# Reading an antibody interface with a phage tail assembly protein

The target is a phage tail assembly protein from Enterobacterales, or possibly one domain of it. The binding site is mostly helical, with a short stretch of loop, and mixes charged and hydrophobic side chains.

Target sequence: MQFTETGTLAYGVQHNGVIHRDFEIRLQTVGDEIEVVAEVGSDIVDANFTVHLLARTLLRLGSIPAEEITPELLKDNLIYEDYTALLKAGRGAKKKLMDMKNGSETTDSTASSSASSDSLKPTSDA

The binder is an antibody Fv with a heavy chain (HC) and a light chain (LC), starting as: VH: EVQLLESGGGLVQPGGSLRLSCAASGFTFSDNGMSWVRQAPGKGLEWVSAISASGLLTYYADSVKGRFTISRDNSKNTLYLQMNSLRAEDTAVYYCAKDYLDLDYWGQGTLVTVSS VL: DIQMTQSPSSLSASVGDRVTITCRASQSVVANLNWYQQKPGKAPKLLIYAADRLDSGVPSRFSGSGSGTDFTLTISSLQPEDFATYYCQQVHSRRNITFGQGTKVEIK

Predicted structure:
């Protein structure tokens, strides 16, 4: 089961004359970190490093083919507000997983493996 | 639930060394980055060091770079901070914290006093 | 280094008051800003992450806003348990993580 967060970019990313706004982003893994360090080094933890992580973790951005969601596409086309939205979504996906592991009262050794992944939507709770 | 317990603090002379430990439980330690944050008596919070979940990436505040070494042993669910060449300015309560670009769980802290 | 400046350094307020604390970064941190609450003798507690998202279990009277350089923590109706010191923290670069100097909220 992979936890994701979905949303809609305010401005969107242009690709082949079409503007793409709907996204789905998954949790970053240790493997993502290792590969990005291999690509850009470990001395730069800045927007460039972050964009490389986003390119690996964006499962969907409109109808752009997954292999074309590249760091270059994002660097050239993300507007500041949309970059911020993607950062928030990545953190949200991690928090959603941590909340389920730590706070679920229904996690039992007998729990079904067919549980829905619809819990990907962030919840607002007071 | 999530628990972080620091140990290894104490009184040490300037130029001395201490090793802090942070025992973690209640979460998957190897999936989470960790940080050390310190607070001098009566002062604000100062970030000290961070380490990625894998241990491959380590980060240090300029004030401790070259003197402190962060490490982790994922098989023992333990975070460490080796502190060498201690100075009076390093006197503080040292907290460990679970770190995923925010520090969502903190230990109770261990006091390090550097004094003649 | 990115310097974080909180304002005010301290304030006095009554239960029920709306409280606003600001945090200014010396350069843009996008939305890589967190807020923490610390009571005397206790470890800090995360309130807000990613500028405006409440951590699990944080009361809805707390809210965060802002992006770039200017950020605000708001307590819509101050409660007795909210008297504490509040810190912002930028995490824009893992090489340069800094806290604001803190804002002490005291009972009037």
């Amino acid at each position: 089961m992979q936890f994701t967060e979905t949303g809609t970019l305010a401005y969107g990313v242009q690709h082949n004359g079409v503007i793409h706004r709907d996204f789905e982003i998954r949790l970053q893994t240790v493997g993502d970190e290792i590969e990005v360090v291999a690509e850009v080094g470990s001395d730069i933890v800045d927007a460039n490093f972050t964009v490389h992580l986003l390119a690996r973790t964006l499962l969907r951005l409109g109808s752009i083919p997954a292999e074309e969601i590249t760091p270059e596409l994002l660097k050239d086309n993300l507007i500041y507000e949309d970059y911020t939205a993607l950062l928030k979504a990545g953190r949200g996906a991690k928090k959603k997983l941590m909340d389920m592991k730590n706070g679920s009262e229904t996690t039992d050794s007998t729990a079904s493996s067919s549980a829905s992944s619809d819990s990907l939507k962030p919840t607002s709770d007071a | 639930e999530v628990q972080l317990l620091e140990s290894g603090g104490g009184l040490v002379q300037p130029g001395g060394s201490l090793r802090l430990s942070c025992a973690a439980s209640g979460f998957t330690f190897s999936d989470n980055g960790m940080s050390w944050v310190r607070q001098a008596p009566g002062k604000g919070l100062e970030w000290v060091s961070a380490i990625s979940a894998s241990g491959l990436l380590t980060y240090y505040a300029d004030s401790v770079k070259g003197r402190f070494t962060i490490s982790r042993d994922n098989s023992k669910n333990t975070l460490y901070l080796q502190m060498n060449s201690l100075r009076a300015e390093d006197t503080a309560v040292y907290y460990c914290a679970k770190d995923y670009l925010d520090l969502d769980y903190w230990g109770q802290g261990t006091l390090v006093t550097v004094s003649s | 280094d990115i310097q974080m400046t909180q304002s005010p350094s301290s304030l006095s307020a009554s239960v029920g008051d709306r409280v606003t604390i600001t945090c200014r970064a010396s350069q843009s941190v996008v939305a890589n800003l967190n807020w923490y609450q610390q009571k005397p003798g206790k470890a800090p507690k995360l309130l807000i992450y990613a500028a405006d998202r409440l951590d699990s279990g944080v009361p809805s009277r707390f809210s965060g806003s802002g992006s770039g350089t200017d950020f605000t923590l708001t307590i819509s109706s101050l409660q007795p348990e909210d008297f504490a010191t509040y810190y912002c923290q930028q995490v824009h670069s893992r090489r340069n993580i800094t806290f604001g100097q803190g804002t002490k909220v005291e009972i009037k």

Numbering runs sequentially along each chain rather than by an antibody scheme. Binder residues carry HC or LC, and all others belong to the target. Every structure and outcome here is a computed prediction, untested by experiment.

## Round 1

Problem: LC A50, in CDR-L2, rests against K88. Is predicted binding to the target worse or better with LC A50→L?

Solution: Worse. No reliable pose emerges. The larger leucine may be hard to accommodate in this arrangement, though no contacts are available to confirm that.

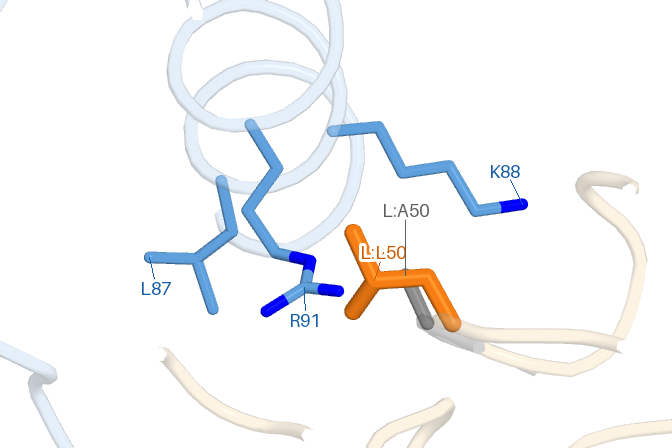
LC A50→L beside target L87, K88 and R91, with the old side chain gray, the new one orange and target residues blue. Only one of the repeated predictions is pictured each time, with dashes for its possible hydrogen bonds; a bond that most other predictions lack is treated as absent in the text.

## Round 2

Problem: HC L101, in CDR-H3, leans on R91. Does the HC L101→G variant enhance modelled binding?

Solution: No, it reduces modelled binding, and the placement becomes uncertain. Glycine removes the side chain and frees the backbone, either of which could unsettle the loop.

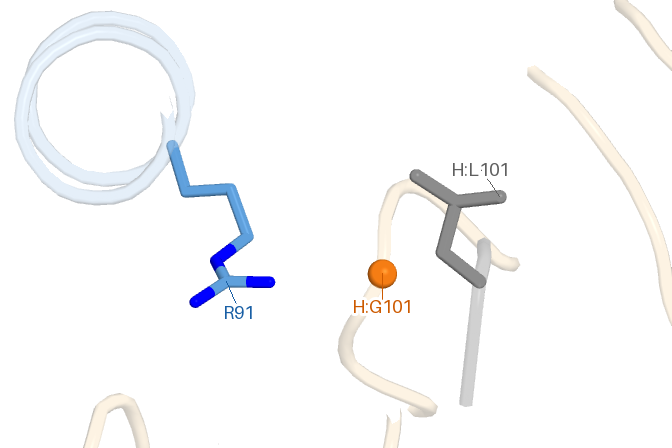
HC L101→G near target R91.

## Round 3

Problem: HC D104, in CDR-H3, forms a salt bridge with K95. What happens to predicted affinity when HC D104→S is introduced?

Solution: Predicted affinity falls, with no dependable pose. Serine is short and neutral, so the lost charge pairing is a likely cause.

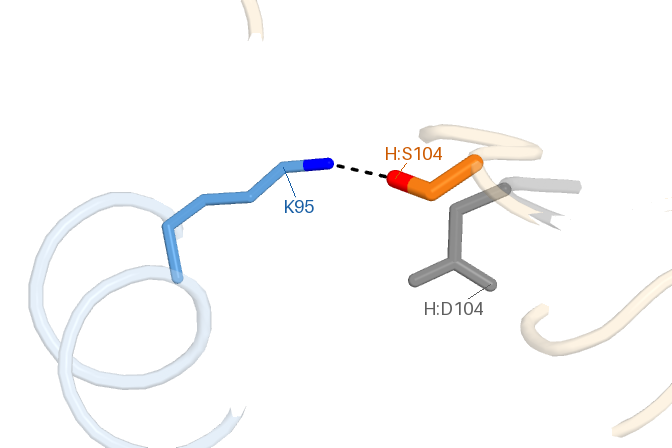
HC D104→S near target K95.

## Round 4

Problem: LC D55, in CDR-L2, also forms a salt bridge with K95. Is computed binding worse or better with LC D55→F?

Solution: Better, and this variant becomes the current lead. The pose shifts and LC F55 lies against K95. LC H92 gains contact with Y80, while LC R53 comes close to the like-charged K88. K95 starts with two other acidic partners, HC D102 and HC D104, so covering its hydrocarbon stem may be worth more than another charge.

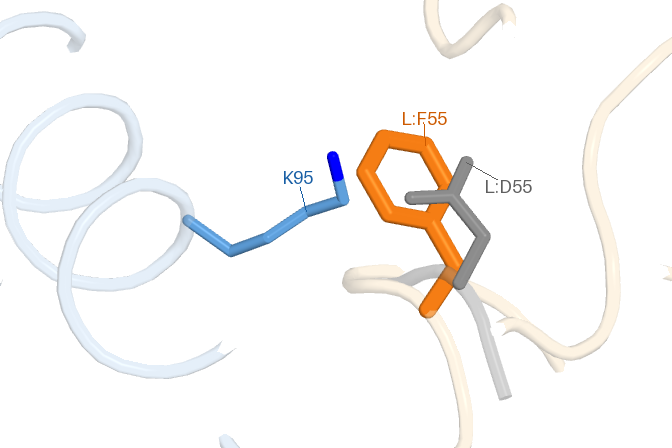
LC D55→F near target K95.

## Round 5

Problem: In the current lead, LC A50 touches K88 and hydrogen-bonds to it through its own backbone. Does the LC A50→L variant enhance predicted binding here?

Solution: No, it reduces predicted binding sharply, and the model cannot settle on a pose. The new phenylalanine evidently does not help leucine fit this setting.

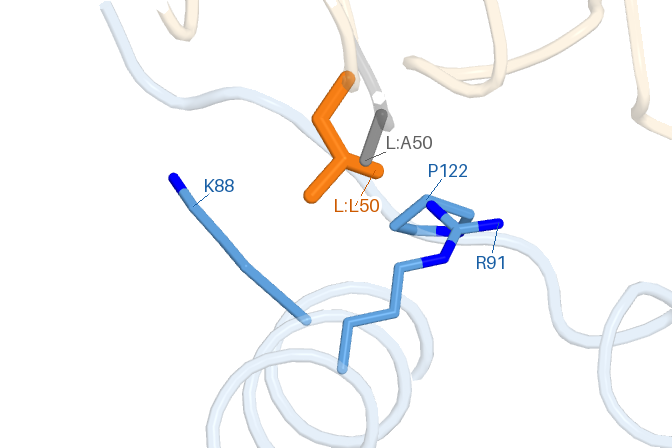
LC A50→L with target K88, R91 and P122.

## Round 6

Problem: HC Y100, in CDR-H3, contacts R91 and K94, while LC R95, in CDR-L3, forms a salt bridge with D46. What happens to expected affinity with HC Y100→R/LC R95→K?

Solution: Expected affinity falls steeply, and no trustworthy pose remains. Arginine could be repelled by R91 and K94, and lysine may pair less well with D46. The two effects cannot be separated.

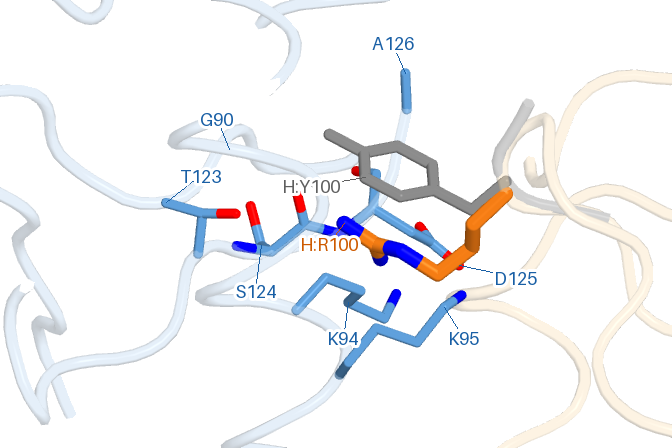
HC Y100→R, with the variant laid onto the earlier design's pose, near target G90, K94 and K95.

## Round 7

Problem: HC Y100 contacts R91 and K94, and LC R53, in CDR-L2, presses against K88 despite their like charges. Is modelled binding worse or better with HC Y100→R/LC R53→E?

Solution: Far worse, again without a reliable pose. Glutamate should complement K88, so suspicion falls on the arginine shared with round 6, a positive charge facing a positive patch. Neither round tests it alone.

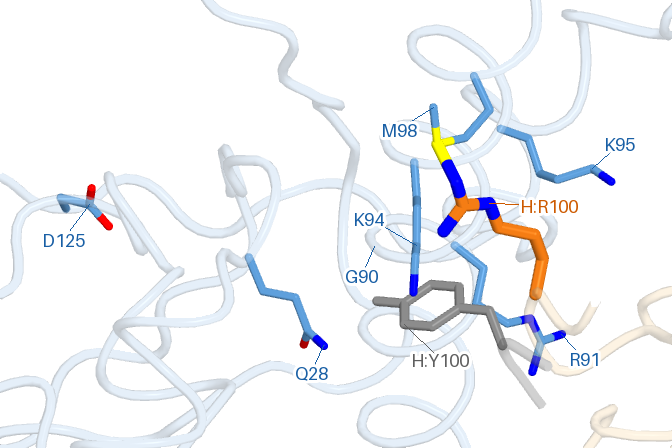
HC Y100→R with target R91, K94, K95 and M98.

## Round 8

Problem: HC N32, in CDR-H1, hydrogen-bonds to K94, and LC R53 still sits against K88. Does the HC N32→D/LC R53→L variant enhance computed binding?

Solution: Yes, it enhances computed binding, and both edits enter the current lead. HC D32 turns the hydrogen bond into a salt bridge with K94. LC L53 keeps the K88 contact without the repulsion. Both changes plausibly suit a basic surface, but their shares of the gain are unknown.

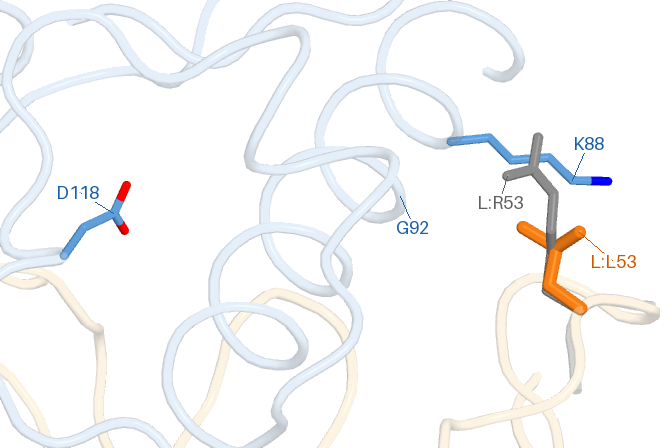
LC R53→L near target K88 and G92.

## Round 9

Problem: Framework residue LC Y49 lies against R91 and K95, and LC A50 keeps its contact and backbone hydrogen bond with K88. What happens to predicted affinity with LC Y49→F/A50→L?

Solution: Predicted affinity falls. LC F49 meets G92 and K95, LC L50 reaches L87, K88 and R91, and HC L57 picks up V37. However, the backbone bond to K88 goes, as do the LC N34 hydrogen bond to R91 and the contacts of LC V30 with T84 and LC H92 with Y80. These losses may outweigh the new packing.

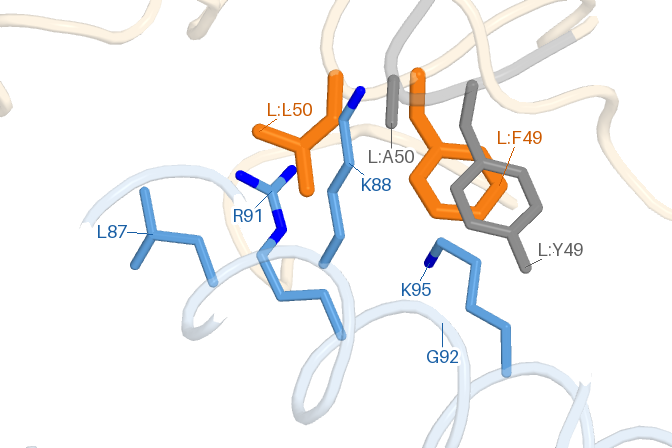
LC Y49→F/A50→L with target L87, K88, R91, G92 and K95.

## Round 10

Problem: HC L57, in CDR-H2, nestles against E33, S42 and F49. LC R94, in CDR-L3, touches D46 and hydrogen-bonds to it through its own backbone. Is expected binding worse or better with HC L57→T/LC R94→E?

Solution: Much worse. HC T57 hydrogen-bonds to E33 and touches V45, while LC E94 only grazes T50. HC D99 gains salt bridges with K94 and K95, and HC Y59 meets V45. Lost are the backbone bonds from HC D31 to K94 and HC S54 to E33, and the HC Y100 contact with R91. Less hydrophobic cover for F49 and an acid near D46 could each be responsible.

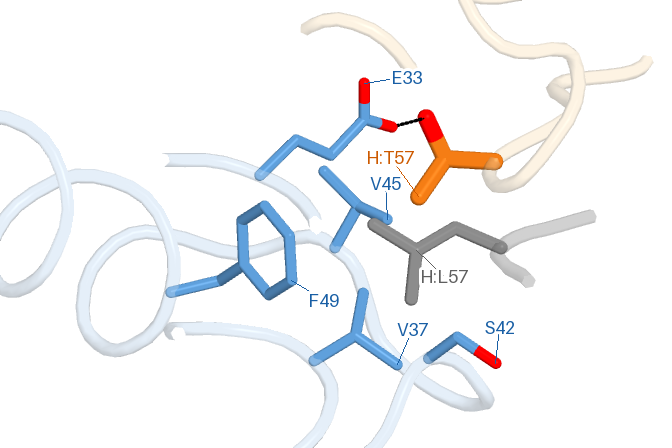
HC L57→T with target E33, V37, S42, V45 and F49.

## Round 11

Problem: HC Y100 still rests on R91 and K94. Does the HC Y100→P variant enhance modelled binding?

Solution: Yes, it enhances modelled binding and becomes the current lead. Proline only brushes K94, but the pose shifts. HC D99 forms salt bridges with K94 and K95, and the HC D102 backbone bonds to K95. HC L101 loses its hold on R91, and HC D31 its backbone bond to K94.

Proline probably acts by shaping the loop to present its acids. The same HC D99 bridges appear in round 10, so they alone do not guarantee a gain.

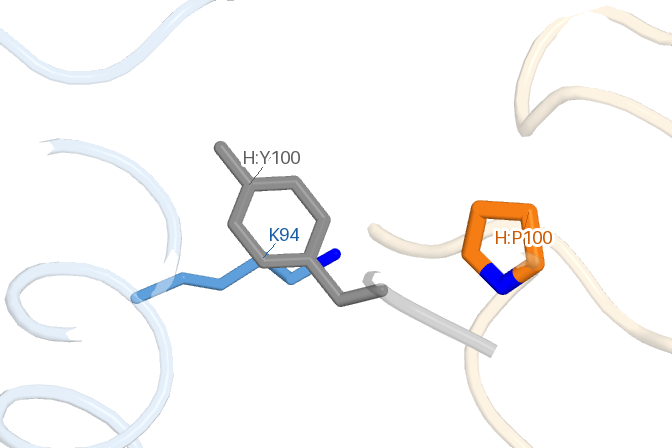
HC Y100→P near target K94, with the old binder laid onto the new pose.

## Round 12

Problem: HC D31, in CDR-H1, now makes only glancing contact with K101. What happens to computed affinity when HC D31→S is introduced?

Solution: Computed affinity holds roughly steady, and the edit is not kept. The pose shifts, and serine finds no lasting partner. This peripheral position seems to contribute little.

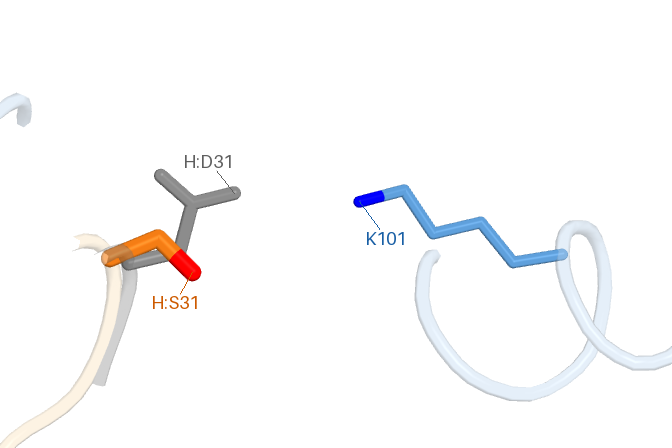
HC D31→S near target K101.

## Round 13

Problem: LC A31, in CDR-L1, just skims T84. Is predicted binding worse or better with LC A31→H?

Solution: Neither; it is about unchanged, and the current lead stays. In a shifted pose, histidine hydrogen-bonds to the T84 backbone and touches T84 and K88. The contacts do not explain why these additions bring no gain.

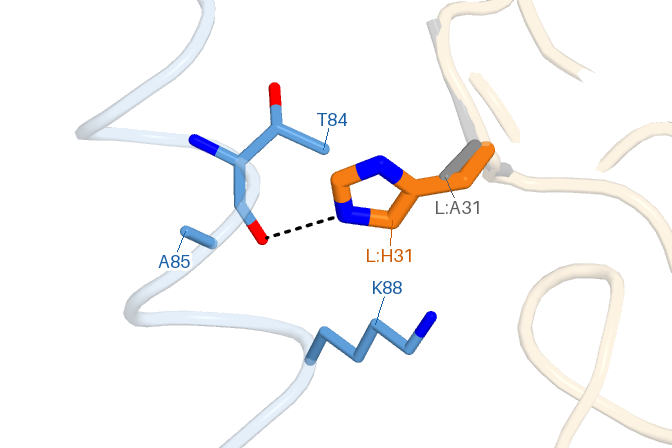
LC A31→H with target T84, A85 and K88.

## Round 14

Problem: HC G55, in CDR-H2, has no lasting target contact. LC Y49 lies against G92 and K95, and LC A50 retains its contact and backbone bond with K88. Does the HC G55→Q/LC Y49→F/LC A50→L variant enhance expected binding?

Solution: Yes, it enhances expected binding, and all three edits are kept. The pose shifts. HC Q55 has no steady partner, LC F49 retains G92 and K95, and LC L50 covers K88 and R91 without the backbone bond. HC L57 gains V37 and LC R94 settles against D46. Contacts are lost between LC V30 and T84, LC H92 and Y80, and LC R95 and D46.

The same LC pair does worse in round 9. The proline added since, or the glutamine, may allow an arrangement that suits it, but no variant distinguishes these possibilities.

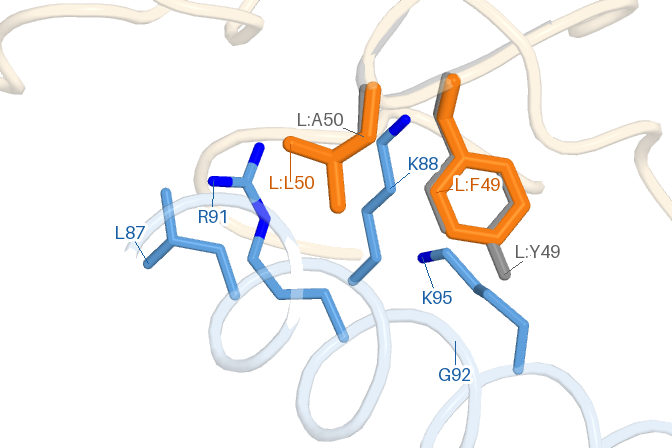
LC Y49→F/A50→L with target L87, K88, R91, G92 and K95, the old binder laid onto the new pose.

## What this target wants

The round 14 design is the best overall, with a confidently modelled interface and far better predicted binding than the start. It carries HC N32→D/G55→Q/Y100→P and LC Y49→F/A50→L/R53→L/D55→F.

Final sequence: VH: EVQLLESGGGLVQPGGSLRLSCAASGFTFSDDGMSWVRQAPGKGLEWVSAISASQLLTYYADSVKGRFTISRDNSKNTLYLQMNSLRAEDTAVYYCAKDPLDLDYWGQGTLVTVSS VL: DIQMTQSPSSLSASVGDRVTITCRASQSVVANLNWYQQKPGKAPKLLIFLADLLFSGVPSRFSGSGSGTDFTLTISSLQPEDFATYYCQQVHSRRNITFGQGTKVEIK

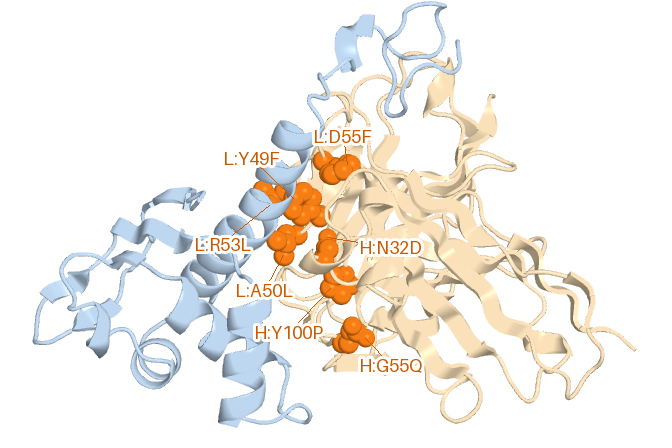
The whole final complex, with the target pale blue, the binder pale orange and side chains that differ from the start as orange spheres.

The predictions favor meeting the basic helix with both acids and nonpolar side chains. HC D32 and HC D99 pair with K94, HC D99 and HC D104 with K95, HC D102 with R91, and LC D52 with K88. LC F49, LC L50, LC L53 and LC F55 supply hydrophobic cover along the same helix, while proline at HC 100 appears to help through loop shape.

Elsewhere, the modelled interface uses small hydroxyl groups at HC S52 and HC S54 for E33, and leucines at HC L56 and HC L57 for the patch of I34, V37 and F49. Positive charge belongs opposite the acidic residues, with LC R94 at D46 and LC R95 at D43.

The predictions disfavor serine at HC 104 and, in the starting pose, glycine at HC 101. On evidence from combined edits only, they also argue against arginine at HC 100 and against replacing HC L57 and LC R94 with threonine and glutamate. Leucine at LC 50 is favored only in the final combination, so added bulk there should be judged together with the rest of the interface.